# A helical minibinder against an SCP2 domain protein

The starting design is a 63-residue minibinder with three helices, modelled against an SCP2 domain-containing protein from Methylobacteriaceae.

Starting design: SYNDIIRYLKDFVASFDDDDDDENRRLLEELMKKVSEGRKKGISPAELFDEALKIIERFLQSR

Target: MSPGETRPEPSEADILERLLDVPELSRAAMRETPMRRFVDVECLVGTFRAGVHLSIRSGEVVAAEPGPILMRSWRFAYRATPEAWQEHWRSVPRAGFHDLLAMTKRRVATLEGDLHPFLANLQFFKDLLALPRAERPGGAA

Structure prediction before any mutation:
Amino acid sequence: MSPGETRPEPSEADILERLLDVPELSRAAMRETPMRRFVDVECLVGTFRAGVHLSIRSGEVVAAEPGPILMRSWRFAYRATPEAWQEHWRSVPRAGFHDLLAMTKRRVATLEGDLHPFLANLQFFKDLLALPRAERPGGAA
Amino acid sequence: SYNDIIRYLKDFVASFDDDDDDENRRLLEELMKKVSEGRKKGISPAELFDEALKIIERFLQSR
């Protein structure tokens, strides 16, 4: 137990909002360092209570939609606690929170579904889901 | 290539950043044995990679 720790708790809504920014963050990263990837997959990323459906076509995130949507299929889901996402997105995350697989070992994240597209494109997803780590000014007023 | 698969598997296991669980060490040993045996049998790198990923998937789903 860590007595005396008083950091603000991340809200689930804030985590999901940051995941909804992934298409724009991915486009910005592609403009700076263009590369082609042959990744075509529907996946769900989020917390254990809610998530964002990401549609990926040829390595481009073409849609991000709040979910889960009952009739929307996905190949795999990666879920983590809001606290784990917040730590993952710090500029220098603590050990055990810096890597998607390390977070599953700590039992603060889970993988579900058909894991082949995730595993076959592992570095792509590690890079993609780390994109919110780059600080961005707040959105609209 | 076979060397690309070996590098992937070592990096995958290292991603857990955890030295206090022999499961990860045993998984790497199993994966390396699978690659070595498949290479001797002439299994293509693509097919061998898919087989290795199935082992990994089972490992992740059993935890």
């Amino acid at each position: 137990m860590s007595p005396g720790e008083t950091r603000p708790e991340p809200s689930e809504a804030d985590i999901l909002e940051r995941l909804l920014d992934v298409p724009e963050l991915s486009r910005a990263a592609m403009r700076e360092t263009p590369m082609r990837r042959f990744v075509d997959v529907e996946c769900l990323v989020g917390t254990f209570r809610a998530g964002v459906h990401l549609s990926i076509r040829s390595g481009e995130v073409v849609a991000a939609e709040p979910g889960p949507i009952l009739m929307r299929s996905w190949r795999f889901a990666y879920r983590a606690t809001p606290e784990a996402w917040q730590e993952h997105w710090r500029s220098v995350p603590r050990a055990g929170f810096h890597d998607l697989l390390a977070m599953t070992k700590r039992r603060v994240a889970t993988l579900e579904g058909d894991l082949h597209p995730f595993l076959a494109n592992l570095q792509f997803f590690k890079d993609l889901l780390a994109l919110p780590r780059a600080e961005r000014p707040g959105g609209a007023a | 290539s076979y060397n690309d698969i070996i590098r992937y598997l070592k990096d995958f296991v290292a991603s857990f950043d955890d030295d206090d669980d022999d499961e990860n060490r045993r998984l790497l040993e199993e994966l390396m044995k699978k690659v070595s045996e498949g290479r001797k049998k002439g299994i293509s790198p693509a097919e061998l990679f898919d087989e290795a990923l199935k082992i990994i998937e089972r490992f992740l789903q059993s935890r």

The binder's third helix lies along the target's L115, H116, L119 and A120, and its first helix meets the target's L101, L119, L122 and K126. The acidic loop after the first helix reaches the target's H98 and K105. All the structures here are computed, and every effect on binding is a judgement drawn from a model's assessment of the interface, not a measurement.

## The binder's tail and first helix

What happens when Q goes to K at position 61 and R to L at position 63?

Predicted binding is stronger. The binder's Q61 only grazed the target's G113 and L115, whereas K61 hydrogen bonds to the G113 backbone and rests against L115. At the tail, R63 held a positive charge near the target's K105. L63 removes that likely repulsion, lies against T104 and K105, and forms a backbone hydrogen bond with R107. The binder's N24 also gains a hydrogen bond to K105. Either change could be responsible, and both are carried forward in what is now the best design so far.

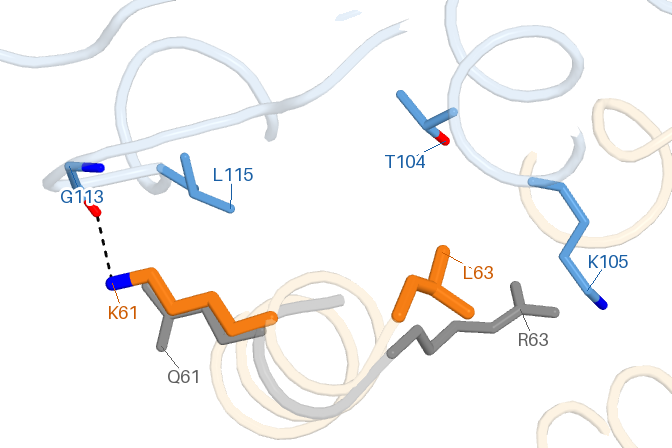
Q to K at position 61 and R to L at position 63 beside the target's T104, K105, G113 and L115, with old side chains gray, new ones orange and target residues blue. Dashes in these pictures mark polar contacts in a single prediction; the text follows the consensus of the predictions, so the two can differ.

What does F to Y at position 12, in the first helix, do?

Predicted binding stays about the same, so F12 remains. The phenylalanine touched the target's L101, while the tyrosine meets L119 and L122 and hydrogen bonds to the L119 backbone. The binder's Y8 loses its own bond to that backbone and its contact with L122, so one tyrosine seems simply to take over from the other.

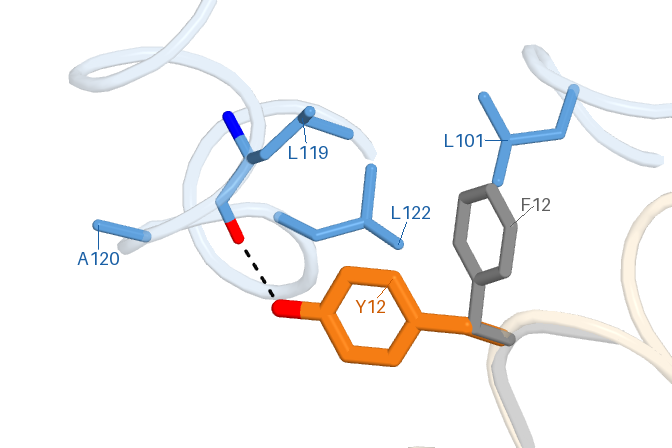
F to Y at position 12, with the target's L101, L119, A120 and L122.

How does the design fare with L to R at position 60 and L to S at position 63?

Predicted binding is much weaker, and the mutant is dropped. The model cannot place it on the target with any certainty. The binder's L60 sat against the target's L115 and L119, and L63 against T104 and K105. Putting a charge among leucines is plausibly costly, but the two changes cannot be separated here.

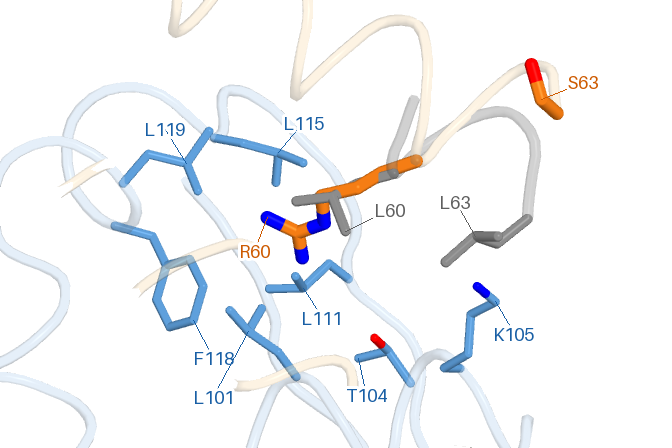
L to R at position 60 and L to S at position 63, overlaid on the earlier design's pose near the target's L101, T104, K105, L115 and L119.

## Around the acidic loop

And with D to Y at position 17 and N to E at position 24?

There is no real shift in predicted binding, and neither change is kept. The loop residue D17 touched the target's H98, but the tyrosine finds no lasting partner. In the second helix, E24 turns a hydrogen bond with the target's K105 into a salt bridge, while the binder's E23 loses the salt bridge it has to that lysine in the best design so far. This looks like a trade between neighbors.

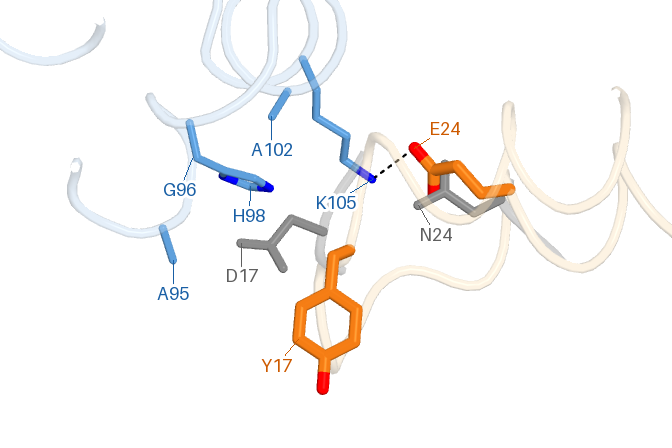
D to Y at position 17 and N to E at position 24, with the target's G96, H98, A102 and K105.

## The target's exposed leucines and their neighbors

What comes of L to V at position 60 alone?

The mutant is predicted to bind more weakly, so L60 stays. Valine keeps the contact with the target's L115 and picks up L111, but no longer reaches L119. It is still nonpolar, which suggests that this spot needs leucine's length as well. Valine's poorer fit to helices may also contribute.

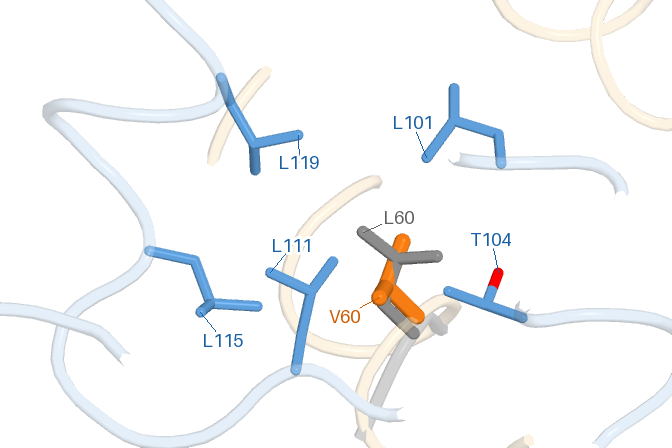
L to V at position 60, among the target's L101, L111, L115 and L119.

What about F to Q at position 12?

Predicted binding is essentially unchanged, and F12 stays. Glutamine gives up the target's L101 but touches L122 and hydrogen bonds to the L119 backbone. The binder's Y8 swaps its nonpolar contact with L122 for hydrogen bonds to the backbone of A120 and L122, and its S15 gains a backbone bond to A102. An aromatic ring appears to be optional at position 12.

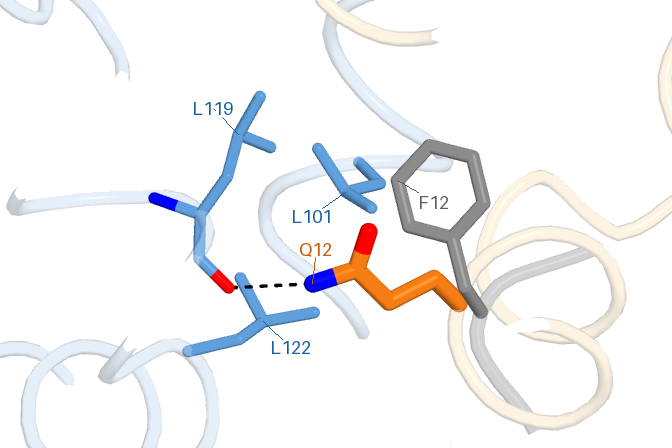
F to Q at position 12, facing the target's L101, L119 and L122.

What follows from E to D at position 57 together with K to F at position 61?

Predicted binding is far weaker, with no reliable placement on the target, and the pair is discarded. The binder's E57 and K61 both leaned on the target's L115, and they hydrogen bonded to the backbone of L115 and G113 respectively. Aspartate has less reach and phenylalanine has no polar tip, so both bonds may be at risk.

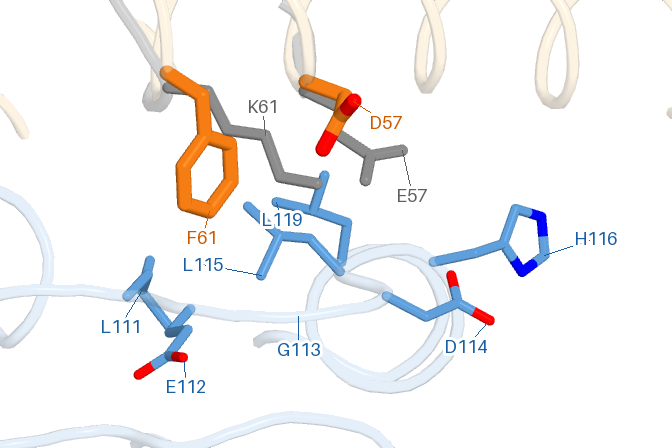
E to D at position 57 and K to F at position 61, overlaid on the earlier design's pose near the target's G113, D114, L115 and H116.

What is the effect of Y to F at position 8?

Binding is predicted to weaken, so Y8 is retained. The ring still touches the target's L122, but the hydrogen bond to the L119 backbone is gone. Since the two residues differ only by a hydroxyl, that bond is the likely reason.

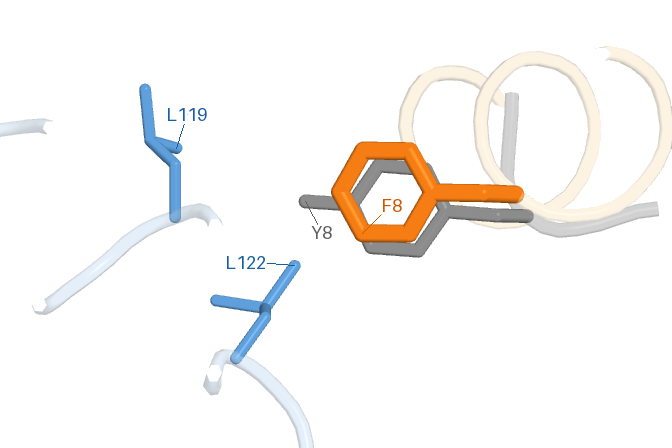
Y to F at position 8, next to the target's L119 and L122.

## The polar rim

How do E to D at position 23 and E to A at position 57 turn out?

They give weaker predicted binding and are set aside. The shorter D23 only brushes the target's K105, where E23 made a salt bridge. A57 still touches the target's L115 and removes a negative charge near D114, but loses the hydrogen bond to the L115 backbone. Any relief from repulsion is evidently too small to offset the combined losses.

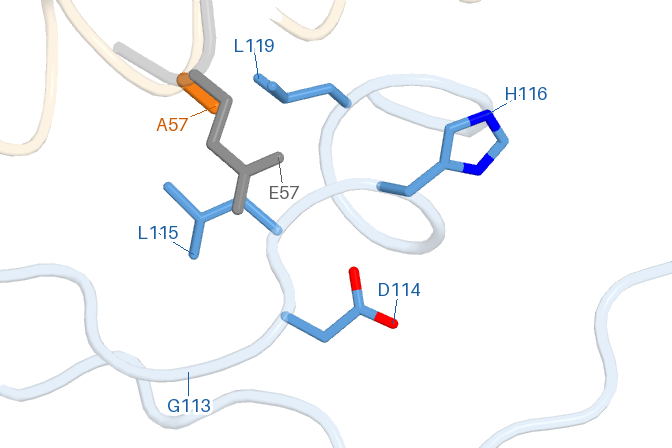
E to A at position 57, with the target's D114, L115, H116 and L119.

What does D to S at position 17 bring?

Predicted binding holds about level, and D17 stays. Serine loses the contact with the target's H98 and makes no persistent new one. Tyrosine also lost it in a mutant that fared no differently, so this contact seems to contribute little.

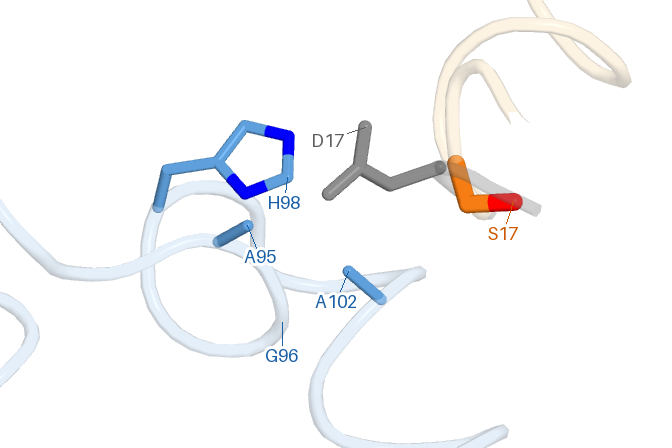
D to S at position 17, near the target's A95, G96, H98 and A102.

And L to D at position 63?

Predicted binding is weaker, so L63 is kept. An acid might seem a natural partner for the target's K105 and R107, yet aspartate forms no salt bridge and only skims R107. Leucine's contacts with T104 and K105 and its backbone bond to R107 are lost. This patch appears to prefer a nonpolar group lying against the lysine's carbon chain.

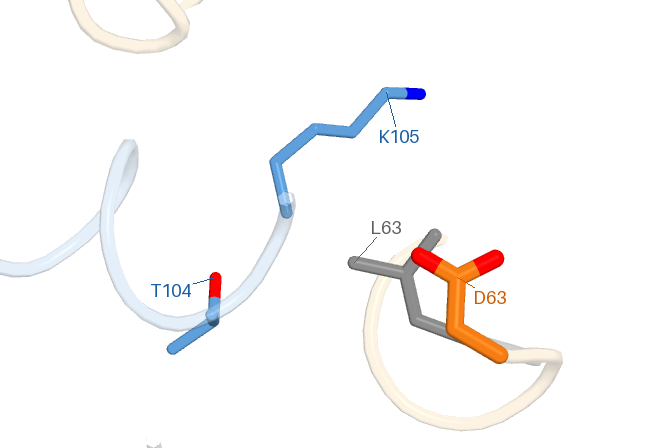
L to D at position 63, beside the target's T104 and K105.

What if E goes to D at position 57 and F to L at position 59?

Predicted binding becomes much weaker, and both changes are dropped. D57 remains against the target's L115 and near the like charge of D114, but lacks the hydrogen bond to the L115 backbone. L59 loses phenylalanine's faint contact with the target's K105, and the binder's E23 loses its salt bridge there. Both mutants with D57 fare very poorly, though each carries another change.

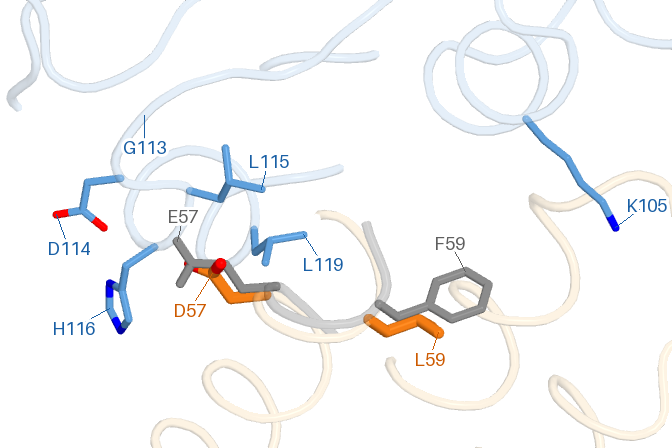
E to D at position 57 and F to L at position 59, with the target's K105, D114, L115 and H116.

## The face of the first helix

How does S to W at position 15 fare?

It is predicted to bind far more weakly, so S15 stays. The serine sat against the target's L101 and hydrogen bonded to K126. Tryptophan does neither and lies against D99 instead, and the salt bridge from the binder's E23 to K105 also disappears. The large ring probably cannot fit where serine did.

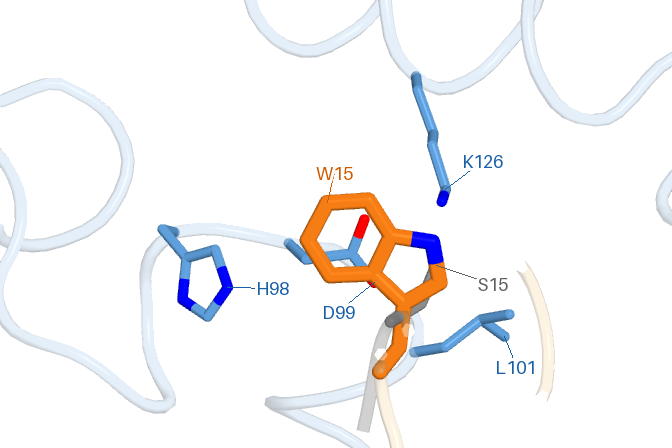
S to W at position 15, among the target's H98, D99, L101 and K126.

What results from Y to S at position 8 with F to N at position 12?

The result is weaker predicted binding, and neither is adopted. S8 falls out of contact with the target. N12 leaves the target's L101 and takes over the L119 backbone bond and the L122 contact, while the binder's E57 loses its bond to the L115 backbone. The similar Q12 was tolerated and F8 was not, so losing Y8 is the likelier cause.

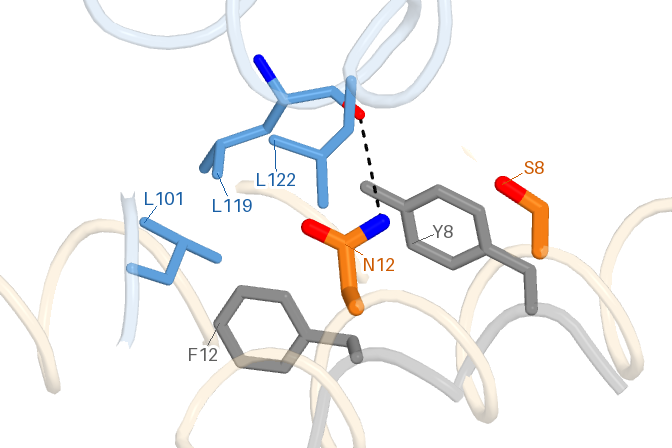
Y to S at position 8 and F to N at position 12, with the target's L101, L119 and L122.

## Around the target's K105 and L115

What happens with K to A at position 61?

Predicted binding weakens, and K61 is retained. Alanine reaches neither the target's G113 backbone nor L115, and the binder's E57 also loses its bond to the L115 backbone. Lysine seems to suit this spot because its carbon chain can lie on a leucine while its amine donates a hydrogen bond.

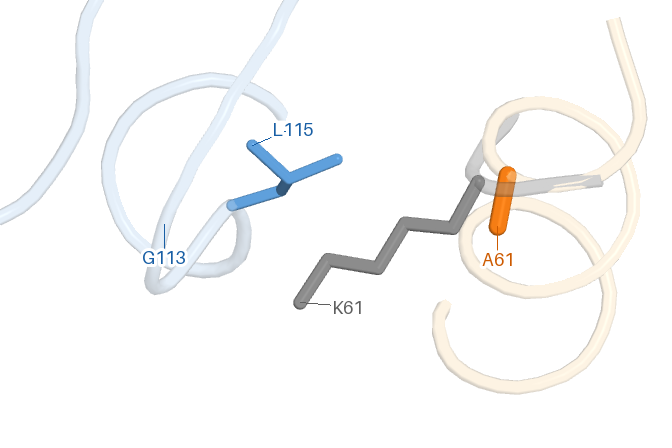
K to A at position 61, near the target's G113 and L115.

What about N to Q at position 24?

The prediction for binding scarcely moves, so N24 stays. Glutamine keeps the hydrogen bond to the target's K105 and adds some side-chain contact with it. Either amide seems to serve.

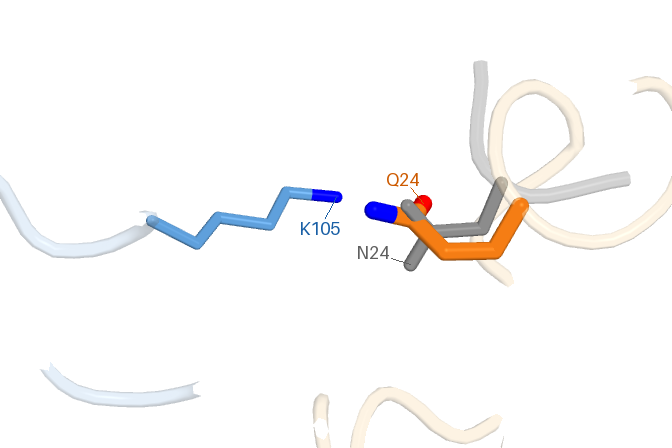
N to Q at position 24, beside the target's K105.

How does the binder respond to I to V at position 56 and E to M at position 57?

Its predicted binding is much weaker, and the mutant is dropped. V56 still meets the target's L119. M57 touches L115 and H116 and removes the like charge near D114, but its side chain cannot make glutamate's hydrogen bond. These modest differences do not fully explain so large a loss, and either change may be the cause.

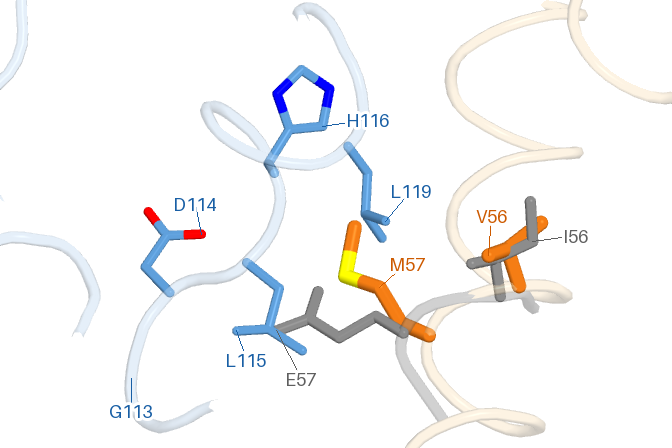
I to V at position 56 and E to M at position 57, with the target's D114, L115, H116 and L119.

## Between the target's L101 and L122

What does F to I at position 12 do?

Predicted binding is stronger, and I12 is carried forward. Where phenylalanine rested on the target's L101, isoleucine only lightly touches L101, L119 and L122. The binder's Y8 trades its nonpolar contact with L122 for hydrogen bonds to the backbone of A120 and L122, its S15 gains a backbone bond to A102, and its E57 loses the bond to L115. A smaller nonpolar residue may let the helix settle better. However, Q12 brought the same new bonds without a benefit, so the contacts alone do not explain the gain.

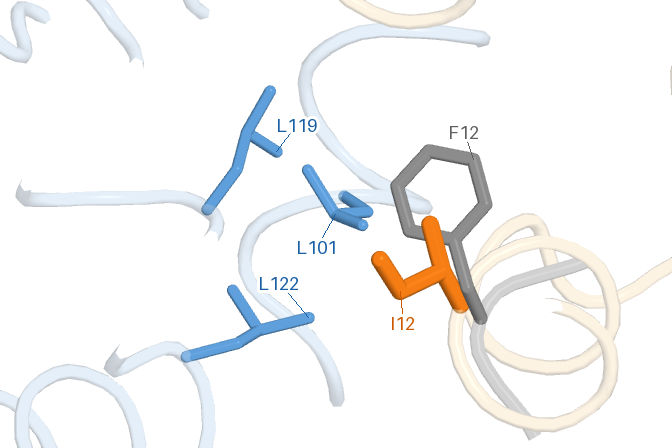
F to I at position 12, facing the target's L101, L119 and L122.

## What this target wants from a binder

The best design overall carries F to I at position 12, Q to K at position 61 and R to L at position 63. Its predicted binding is much stronger than that of the starting design, and its interface is modelled with confidence.

Final design: SYNDIIRYLKDIVASFDDDDDDENRRLLEELMKKVSEGRKKGISPAELFDEALKIIERFLKSL

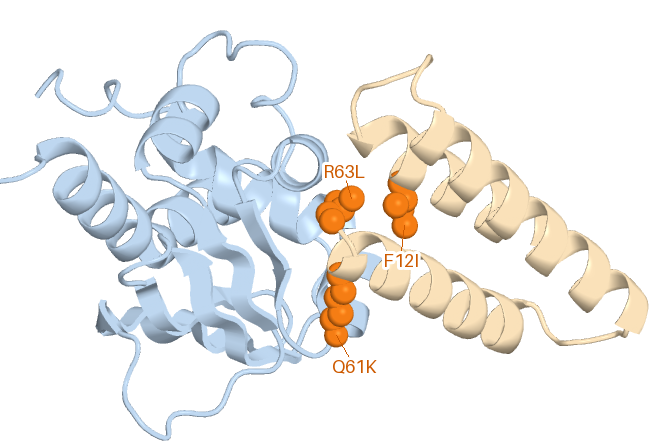
The whole final complex, with the target pale blue, the binder pale orange and the side chains that differ from the start shown as orange spheres.

The predictions favor nonpolar cover for the target's L101, L111, L115, L119 and A120. The binder's L60 is central and does better than valine. Its F16, F49, L53 and I56 add to that cover, though none is tested alone. At position 12, isoleucine does better than an aromatic ring or glutamine.

Around this core, the predictions favor side chains that reach the target's backbone: tyrosine at binder position 8 for L119, A120 and L122, and lysine at 61 for G113. Serine suits the spot at 15, between the target's L101 and K126. Glutamate is the safest choice at 57 despite the nearby D114, although it is only ever replaced alongside another change and its hydrogen bond is absent from the final design.

The target's K105 takes both acidic partners, the binder's D21 and E23, and nonpolar contact from L63. Binder positions 17 and 24 tolerate the alternatives tried. The predictions argue against a bulky ring at 15, aspartate at 63, removing the hydroxyl at 8, shortening the side chain at 60 or 61 and, less certainly, placing a charge at 60.